# Minibinder mutations at the interface of a putative acetyltransferase

The target is a putative acetyltransferase from Halomonadaceae.

Target sequence: MLQCRVRGGTSRDIPAMASLWLEASCEAHDFVPDTFWHSQRSAMQEAYLPSAENYIYEQEGDIKGFVSLHEATLAALFVTPMSQNQGIGRALLDHAKSLRPMLELHVYRKNAGAVRFYEVNGFVIVGESEDTHTGEPEWFMRFG

Starting binder sequence: QSLFERLLAIAERLGYPPEEFRRYYNASPDSEDMLRRIAREMGYDPDNLSEEEGLRVIKEFFRRAFRMMGPGR

The two are predicted to dock like this:
Amino acid sequence: MLQCRVRGGTSRDIPAMASLWLEASCEAHDFVPDTFWHSQRSAMQEAYLPSAENYIYEQEGDIKGFVSLHEATLAALFVTPMSQNQGIGRALLDHAKSLRPMLELHVYRKNAGAVRFYEVNGFVIVGESEDTHTGEPEWFMRFG
Amino acid sequence: QSLFERLLAIAERLGYPPEEFRRYYNASPDSEDMLRRIAREMGYDPDNLSEEEGLRVIKEFFRRAFRMMGPGR
């Protein structure tokens, strides 16, 4: 149902994915200055997203969320703030699970909502790390 | 010769995407230091990596360059 609106991302989608990522990151990661997220936009748009396997949740021609994979890593999973809590994140995550026998990710510990989301969706904490760019502590989590 | 250049040669020899590795490296000014830090954290000598060790460093570098950046609800 919701997963039926998931499609493969193309290079034409990258600017919109970068804009969505920037908006969502500034809101969800307010413990990191907005200037950091803005400084990372070029890397996200020009290096990271083009090198990833991207999938888009689209509704009525609007991108509402996306998931990015790089090998076994769930590298990004974002839903627009206005469309959150409507099952879109789970639909994107279920799609990623269908493509990989195992998934790993890092998530900021201060993003309690994301940690809870991954836990209820079958991820378990398997380690700790720190984001060297922000100094923020992270959980290393695994599904499968 | 930088660690990047040695790792790039390993990526080229093993067919692990060298142009993608170069693109990630160039996205941040601290990439050289990050590669060395990763090697040391894995218990390797950054100045004397085997090909297998080098590939593991490259893979970890990709993983760290991509950050989970928010809730996916």

All structures and effects on binding here are a prediction model's estimates, presumably reasonable but never measured.

## P71A

What does P71A do in the binder's C-terminal tail?

Result: Predicted binding is about the same, so the starting design remains the parent sequence. Pro71 rests against target Ala28, whereas Ala71 meets target Tyr118, apparently an even trade.

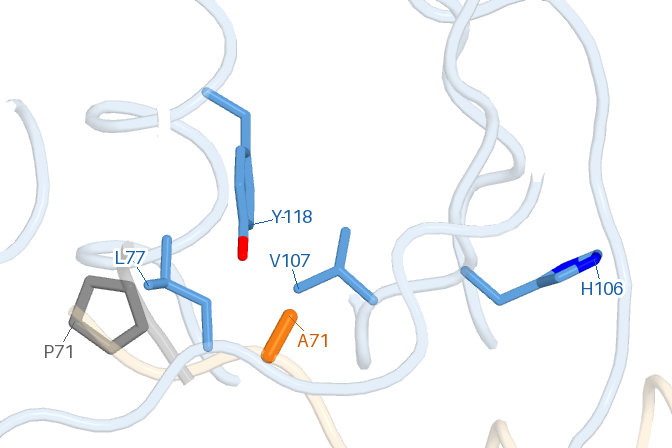
P71A near target Leu77 and Tyr118, with the old side chain gray, the new one orange and target residues blue. Only one of the repeated predictions is pictured each time, with dashes for its possible hydrogen bonds; some don't hold up in repeat predictions, and the text doesn't count them.

## M68R/G70K

How does adding positive charge through M68R/G70K affect binding?

Result: Predicted affinity hardly changes, and neither mutation is kept. Unlike the loosely engaged originals, Arg68 hydrogen-bonds to target His133 and Lys70 forms salt bridges with target Asp131 and Glu138. Lost contacts with target His70 and Glu71 may cancel these gains.

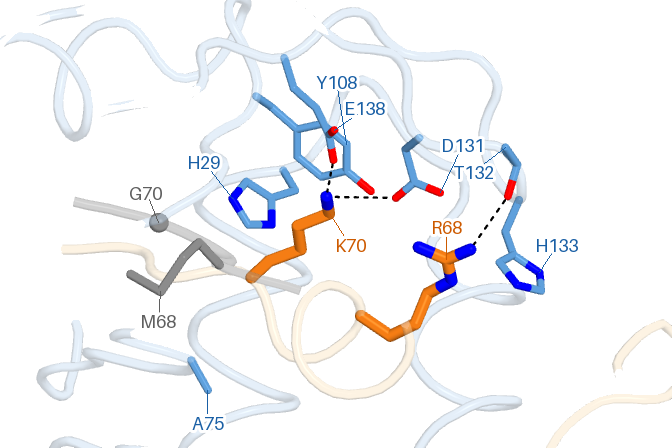
M68R/G70K with target Asp131, His133 and Glu138.

## Y16F/R73Q

What follows when Y16F/R73Q removes a hydroxyl and a charge from the binder's loops?

Result: The mutant is predicted to bind worse and is dropped. In the parent sequence, Tyr16 hydrogen-bonds to target Glu71, and Arg73 to target Asn85. Losing either bond could matter, but the mutant's placement is too uncertain to tell.

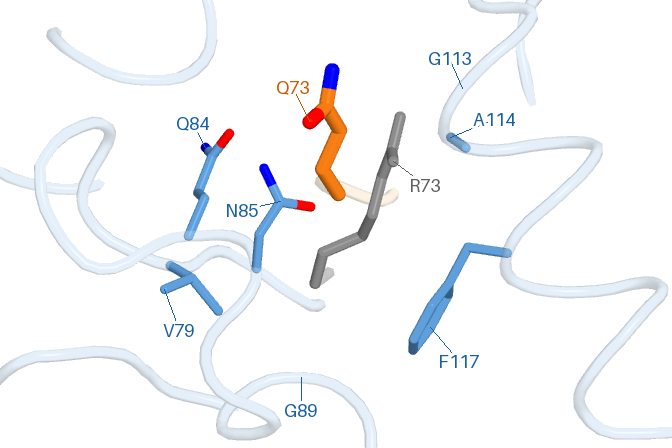
R73Q with target Asn85, Gly113 and Phe117.

## Y24L/P71A/R73H

How does Y24L/P71A/R73H, spanning helix 2 and the tail, fare?

Result: Predicted binding is stronger, and this becomes the parent sequence. Leu24 keeps tyrosine's contact with target Tyr48 but not Ser51. Ala71 trades target Ala28 for Leu105 and Tyr118, hydrogen-bonding to the latter through its backbone. His73 lies against target Ala114 and Phe117, and a backbone bond to target Gln84 replaces arginine's bond to Asn85. The tail may sit better, though no single mutation can be credited.

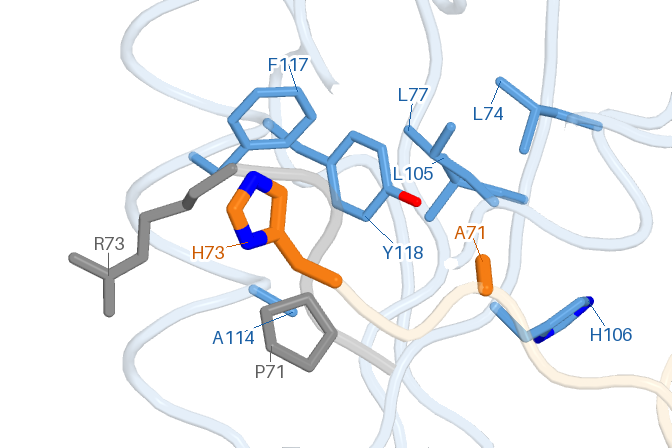
P71A/R73H with target Leu105, Phe117 and Tyr118.

## F66I/A71L

What happens when F66I/A71L puts branched side chains in helix 4 and the tail?

Result: Predicted affinity decreases, so the parent sequence stays. Ile66 lacks phenylalanine's contacts with target Ala52 and Ala75. The binder shifts, and Leu71 lies by target Phe36, Trp37 and Tyr108 instead of Leu105 and Tyr118. Either change could be responsible.

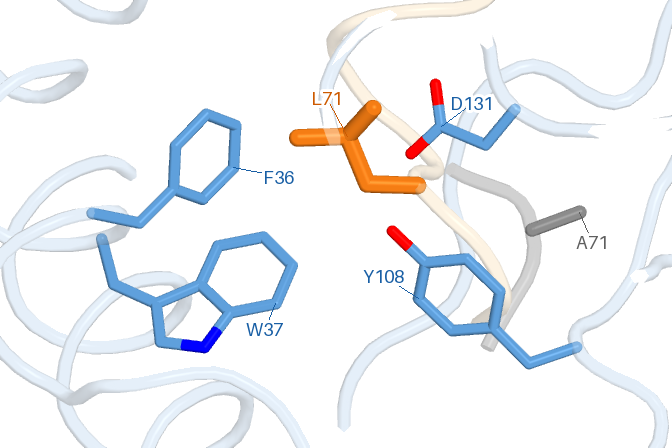
A71L with target Phe36, Trp37 and Tyr108.

## F66L

What does F66L do by itself?

Result: It is predicted to strengthen binding and is carried forward. Leu66 keeps target His70 and exchanges Ser51, Ala52 and Ala75 for Tyr48, while binder Tyr16 gains a hydrogen bond to target His70. A ring seems unnecessary here, although the mixed gains and losses do not clearly explain the improvement.

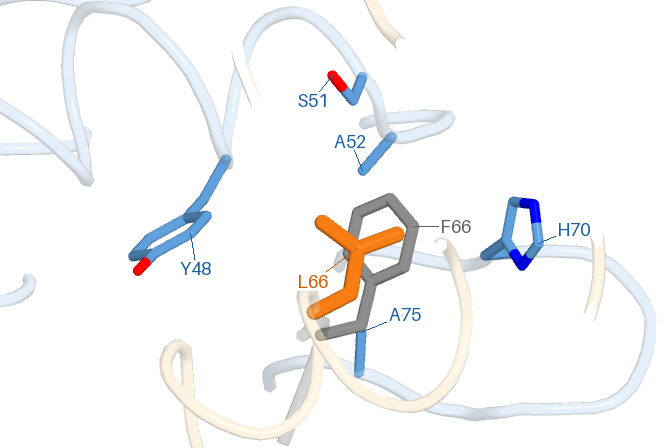
F66L with target Tyr48, His70 and Ala75.

## F62P/L66M

How does helix 4 respond to F62P/L66M?

Result: Predicted binding is much weaker, and the pair is discarded. Pro62 loses phenylalanine's contact with target His70, although Met66 adds target Ser51 and Ala52. The binder shifts, and its Tyr16 loses hydrogen bonds to target His70 and Glu71. Proline lacks a backbone NH and may disrupt the helix, but its effect is not isolated.

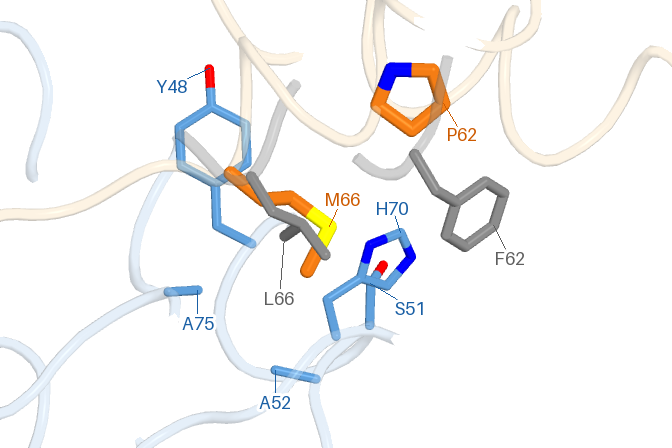
F62P/L66M with target Tyr48, Ser51 and His70.

## H73F

Does H73F, at the binder's tip, make a difference?

Result: Predicted affinity is essentially unchanged, and histidine stays. His73 only grazes the target in this parent sequence. Phe73 nestles against target Gly89, Ala114 and Phe117 and pairs with the Leu77 backbone, yet these contacts bring no evident benefit.

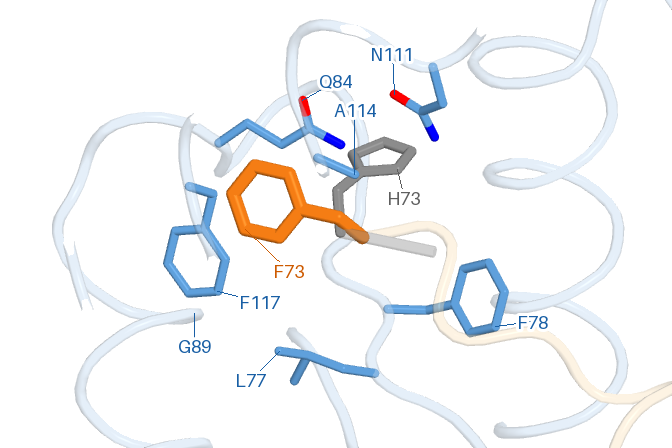
H73F with target Leu77, Gly89 and Phe117.

## R63K/H73R

What comes of R63K/H73R, in helix 4 and the tail?

Result: The mutant is predicted to bind about as well and is not kept. Binder position 63 remains peripheral. Arg73 gains a hydrogen bond to target Asn111, but through its backbone, which makes no direct use of the charge.

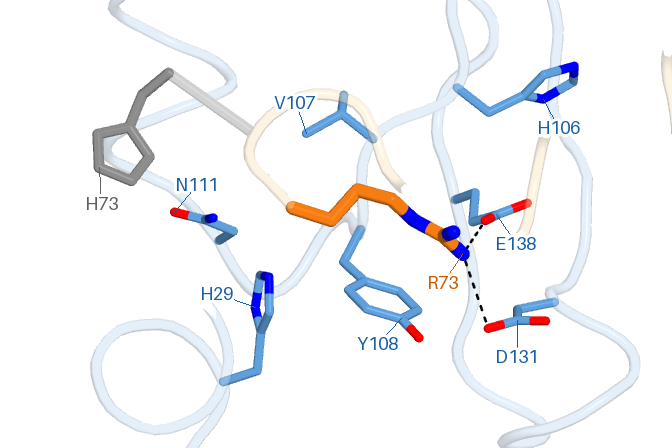
H73R with target Tyr108 and Asn111.

## E20H/K59R

What is the effect of E20H/K59R, in helices 2 and 4?

Result: The pair is predicted to stabilize the complex and enters the parent sequence. His20 retains glutamate's contact with target Ser51 and adds a hydrogen bond to the Pro50 backbone. Where Lys59 scarcely reaches the target, the longer Arg59 forms a salt bridge with its Glu71. Either new polar link may help.

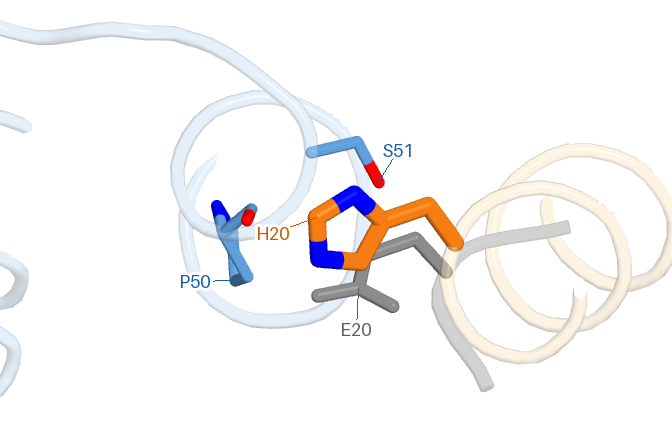
E20H with target Pro50 and Ser51.

## H73W

What does the larger ring of H73W change?

Result: Predicted binding is similar, so histidine remains. His73 touches target Ala114 and Phe117, while Trp73 spreads over Leu77, Val79, Gln84, Gly89 and Phe117. Extra coverage at the chain's end seems to count for little.

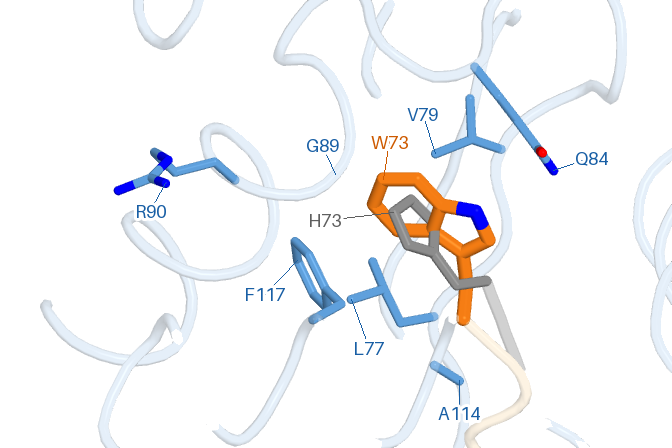
H73W with target Leu77, Val79 and Phe117.

## Y16N/H20S/R67K

How do the shorter side chains of Y16N/H20S/R67K perform?

Result: They are predicted to weaken binding and are dropped. Asn16 loses tyrosine's hydrogen bonds to target His70 and Glu71, and Ser20 loses histidine's bond to target Pro50. Lys67 preserves the salt bridge to target Glu138, so lost reach at binder positions 16 and 20 is the likelier cause.

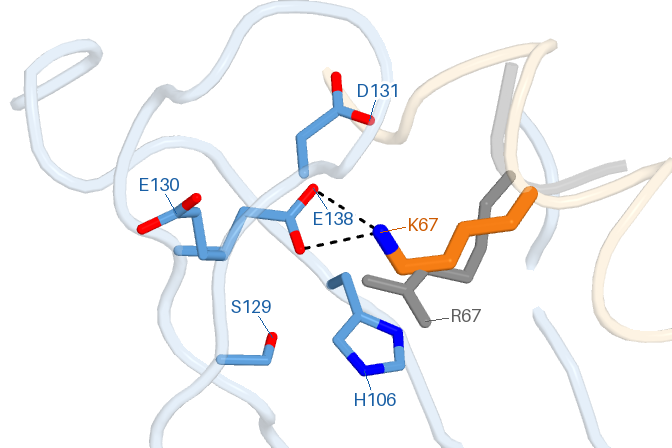
R67K with target His106 and Glu138.

## L66F/A71H

What happens when L66F/A71H places rings in helix 4 and the tail?

Result: Predicted affinity increases, giving a new parent sequence. Phe66 regains target Ser51, Ala52 and Ala75. His71 keeps alanine's contacts with target Leu105 and Tyr118, adds Val107, and hydrogen-bonds through its ring to Tyr118 and the His106 backbone. Binder Gly70 and Gly72 also pair with the backbone of target Leu77. Since leucine was favored at 66 earlier, His71 plausibly drives the gain, though this mutant does not separate the two.

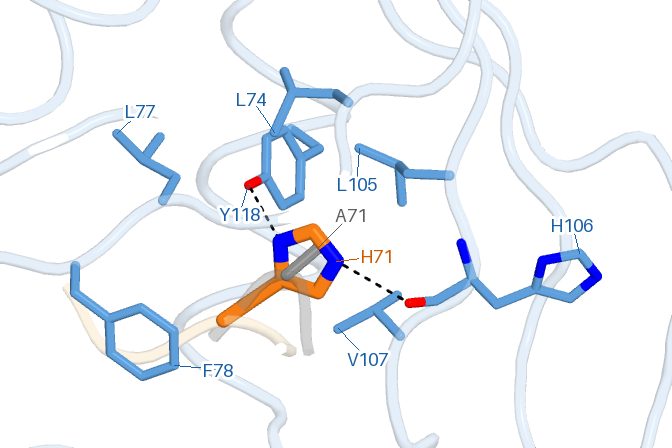
A71H with target Leu105, His106, Val107 and Tyr118.

## F66Y/R67M

What does F66Y/R67M do by adding a hydroxyl and removing a charge in helix 4?

Result: It is predicted to destabilize the complex greatly and is rejected. Met67 still touches target His106 but cannot form arginine's salt bridge with Glu138. Tyr66 loses target Tyr48 while hydrogen-bonding to the Ser51 backbone. The missing charge pair, the cost of burying a hydroxyl, or both may be responsible.

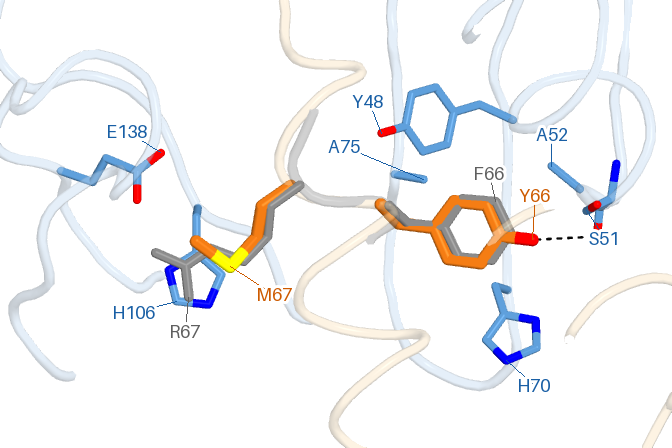
F66Y/R67M with target Tyr48, Ser51, His106 and Glu138.

## A27S/R63K/H73R

How does A27S/R63K/H73R compare with the parent sequence?

Result: Predicted binding is weaker, and none of the mutations is kept. Binder positions 27 and 63 stay at the fringe. Arg73 keeps target Phe117 and gains a backbone bond to Gln84, but gives up histidine's contacts with Leu77, Val79, Ala114 and Tyr118. R63K/H73R was neutral earlier, so arginine may cost something only once His73 is well seated; Ser27 could also contribute.

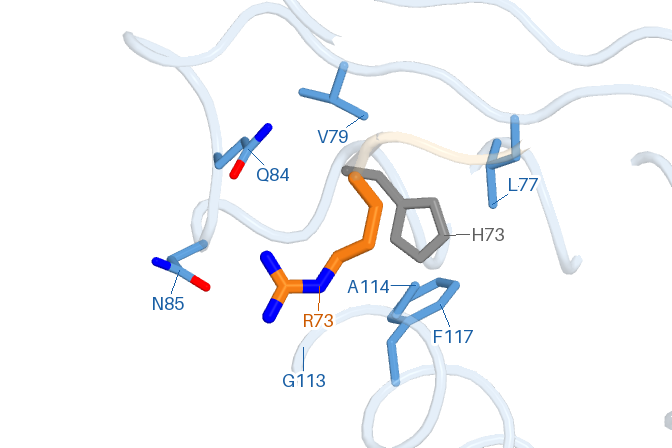
H73R with target Val79, Gln84 and Phe117.

## R63K

What about R63K alone?

Result: Predicted affinity holds steady, and Arg63 stays. Both side chains merely brush target Thr73, suggesting that the preceding loss involves A27S or H73R.

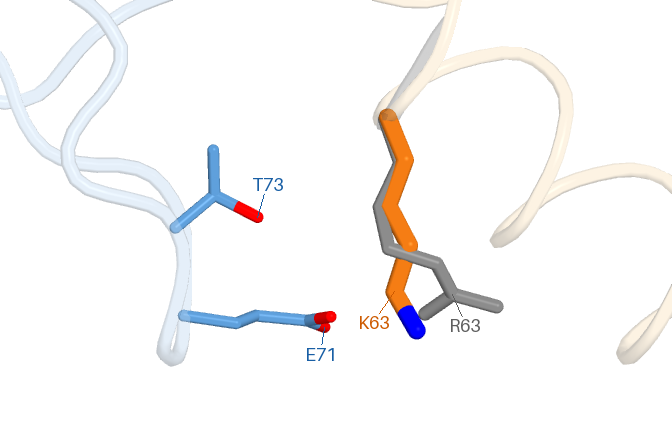
R63K with target Glu71 and Thr73.

## A65M/G70V

What follows when A65M/G70V adds hydrophobic bulk to helix 4 and the tail?

Result: The mutant is predicted to bind far worse and is set aside. Met65 engages target Tyr48 more than alanine does. Val70 meets target Trp37 and Tyr108 but loses glycine's backbone bonds to Ala75 and Leu77, and binder Gly72 loses its bond to target Val79. Lysine was tolerated at 70 in the starting design, so valine's branching or the now closely fitted tail may be the problem. A cost from Met65 remains possible.

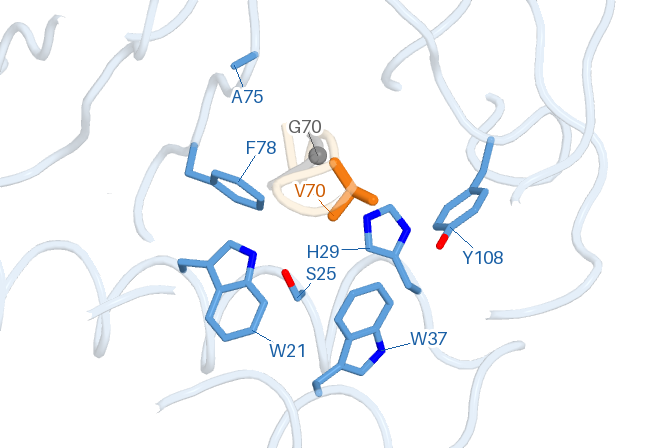
G70V with target Trp37, Ala75 and Tyr108.

## R23V/H73L

How do the nonpolar replacements R23V/H73L fare?

Result: Predicted binding is comparable, and the parent sequence stands. In helix 2, Val23 keeps target Ala47 but loses Pro50. Leu73 loses target Ala114 and Tyr118 but retains Leu77, Val79 and Phe117, which may be sufficient.

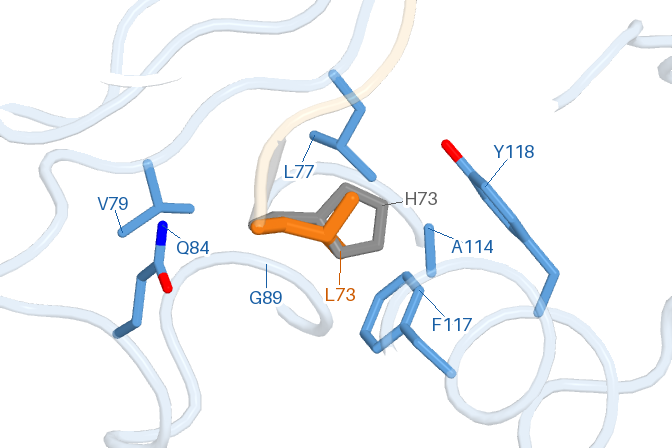
H73L with target Leu77, Val79 and Phe117.

## A65Q/H71A

What is the effect of A65Q/H71A?

Result: Predicted affinity decreases, and the pair is not kept. Gln65, like alanine, only skims target Tyr48. Ala71 loses the ring's hydrogen bonds and its contact with target Val107, while binder Gly70 loses its pairing with target Ala75 and Leu77. This supports an anchoring role for His71, although Gln65 is not tested alone.

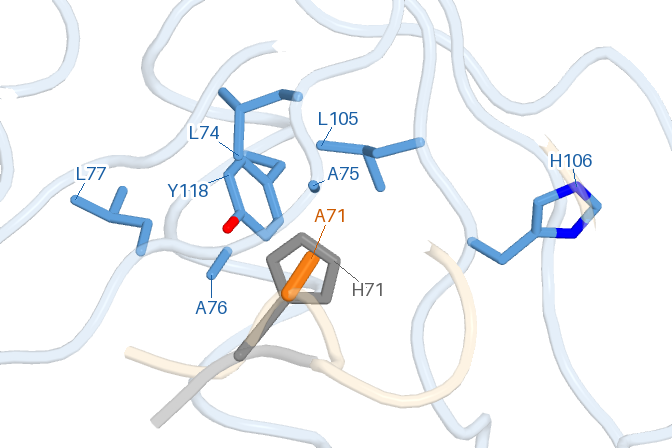
H71A with target Leu105, His106 and Tyr118.

## What does this target want from a binder?

The best design overall is the L66F/A71H mutant, which differs from the start by E20H/Y24L/K59R/P71H/R73H. It is predicted to bind far better than the start, with a confidently modelled interface.

Final sequence: QSLFERLLAIAERLGYPPEHFRRLYNASPDSEDMLRRIAREMGYDPDNLSEEEGLRVIREFFRRAFRMMGHGH

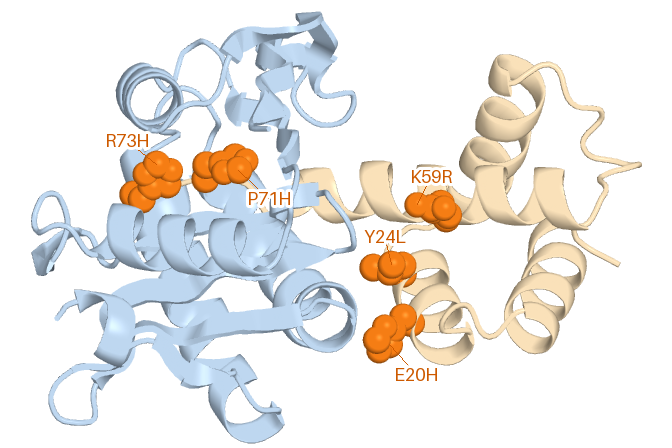
The final complex, with the target pale blue, the binder pale orange and side chains that differ from the start as orange spheres.

The predictions favor a tail that pairs its backbone with the target strand from Ala75 to Val79, using glycines at binder positions 70 and 72. Between them, His71 supplies a ring that both packs and hydrogen-bonds among target Leu105, His106, Val107 and Tyr118. Binder position 73 is more permissive, accepting histidine, leucine or larger aromatics near target Phe117.

In helix 4, they favor a nonpolar residue at 66, phenylalanine or leucine, against target Tyr48 and His70. Binder Phe62, Met68 and Met69 add packing, though their individual contributions are untested. Positive side chains at 59 and 67 complement target Glu71 and Glu138. Binder positions 16 and 20 appear to need hydrogen-bonding side chains long enough to reach the target, as tyrosine and histidine are.

Changes to avoid, all inferred from combined mutations, are proline within helix 4, isoleucine or tyrosine at 66, loss of charge at 67, valine at 70, leucine at 71, and short side chains at 16 and 20. Added contact alone does not reliably strengthen predicted binding.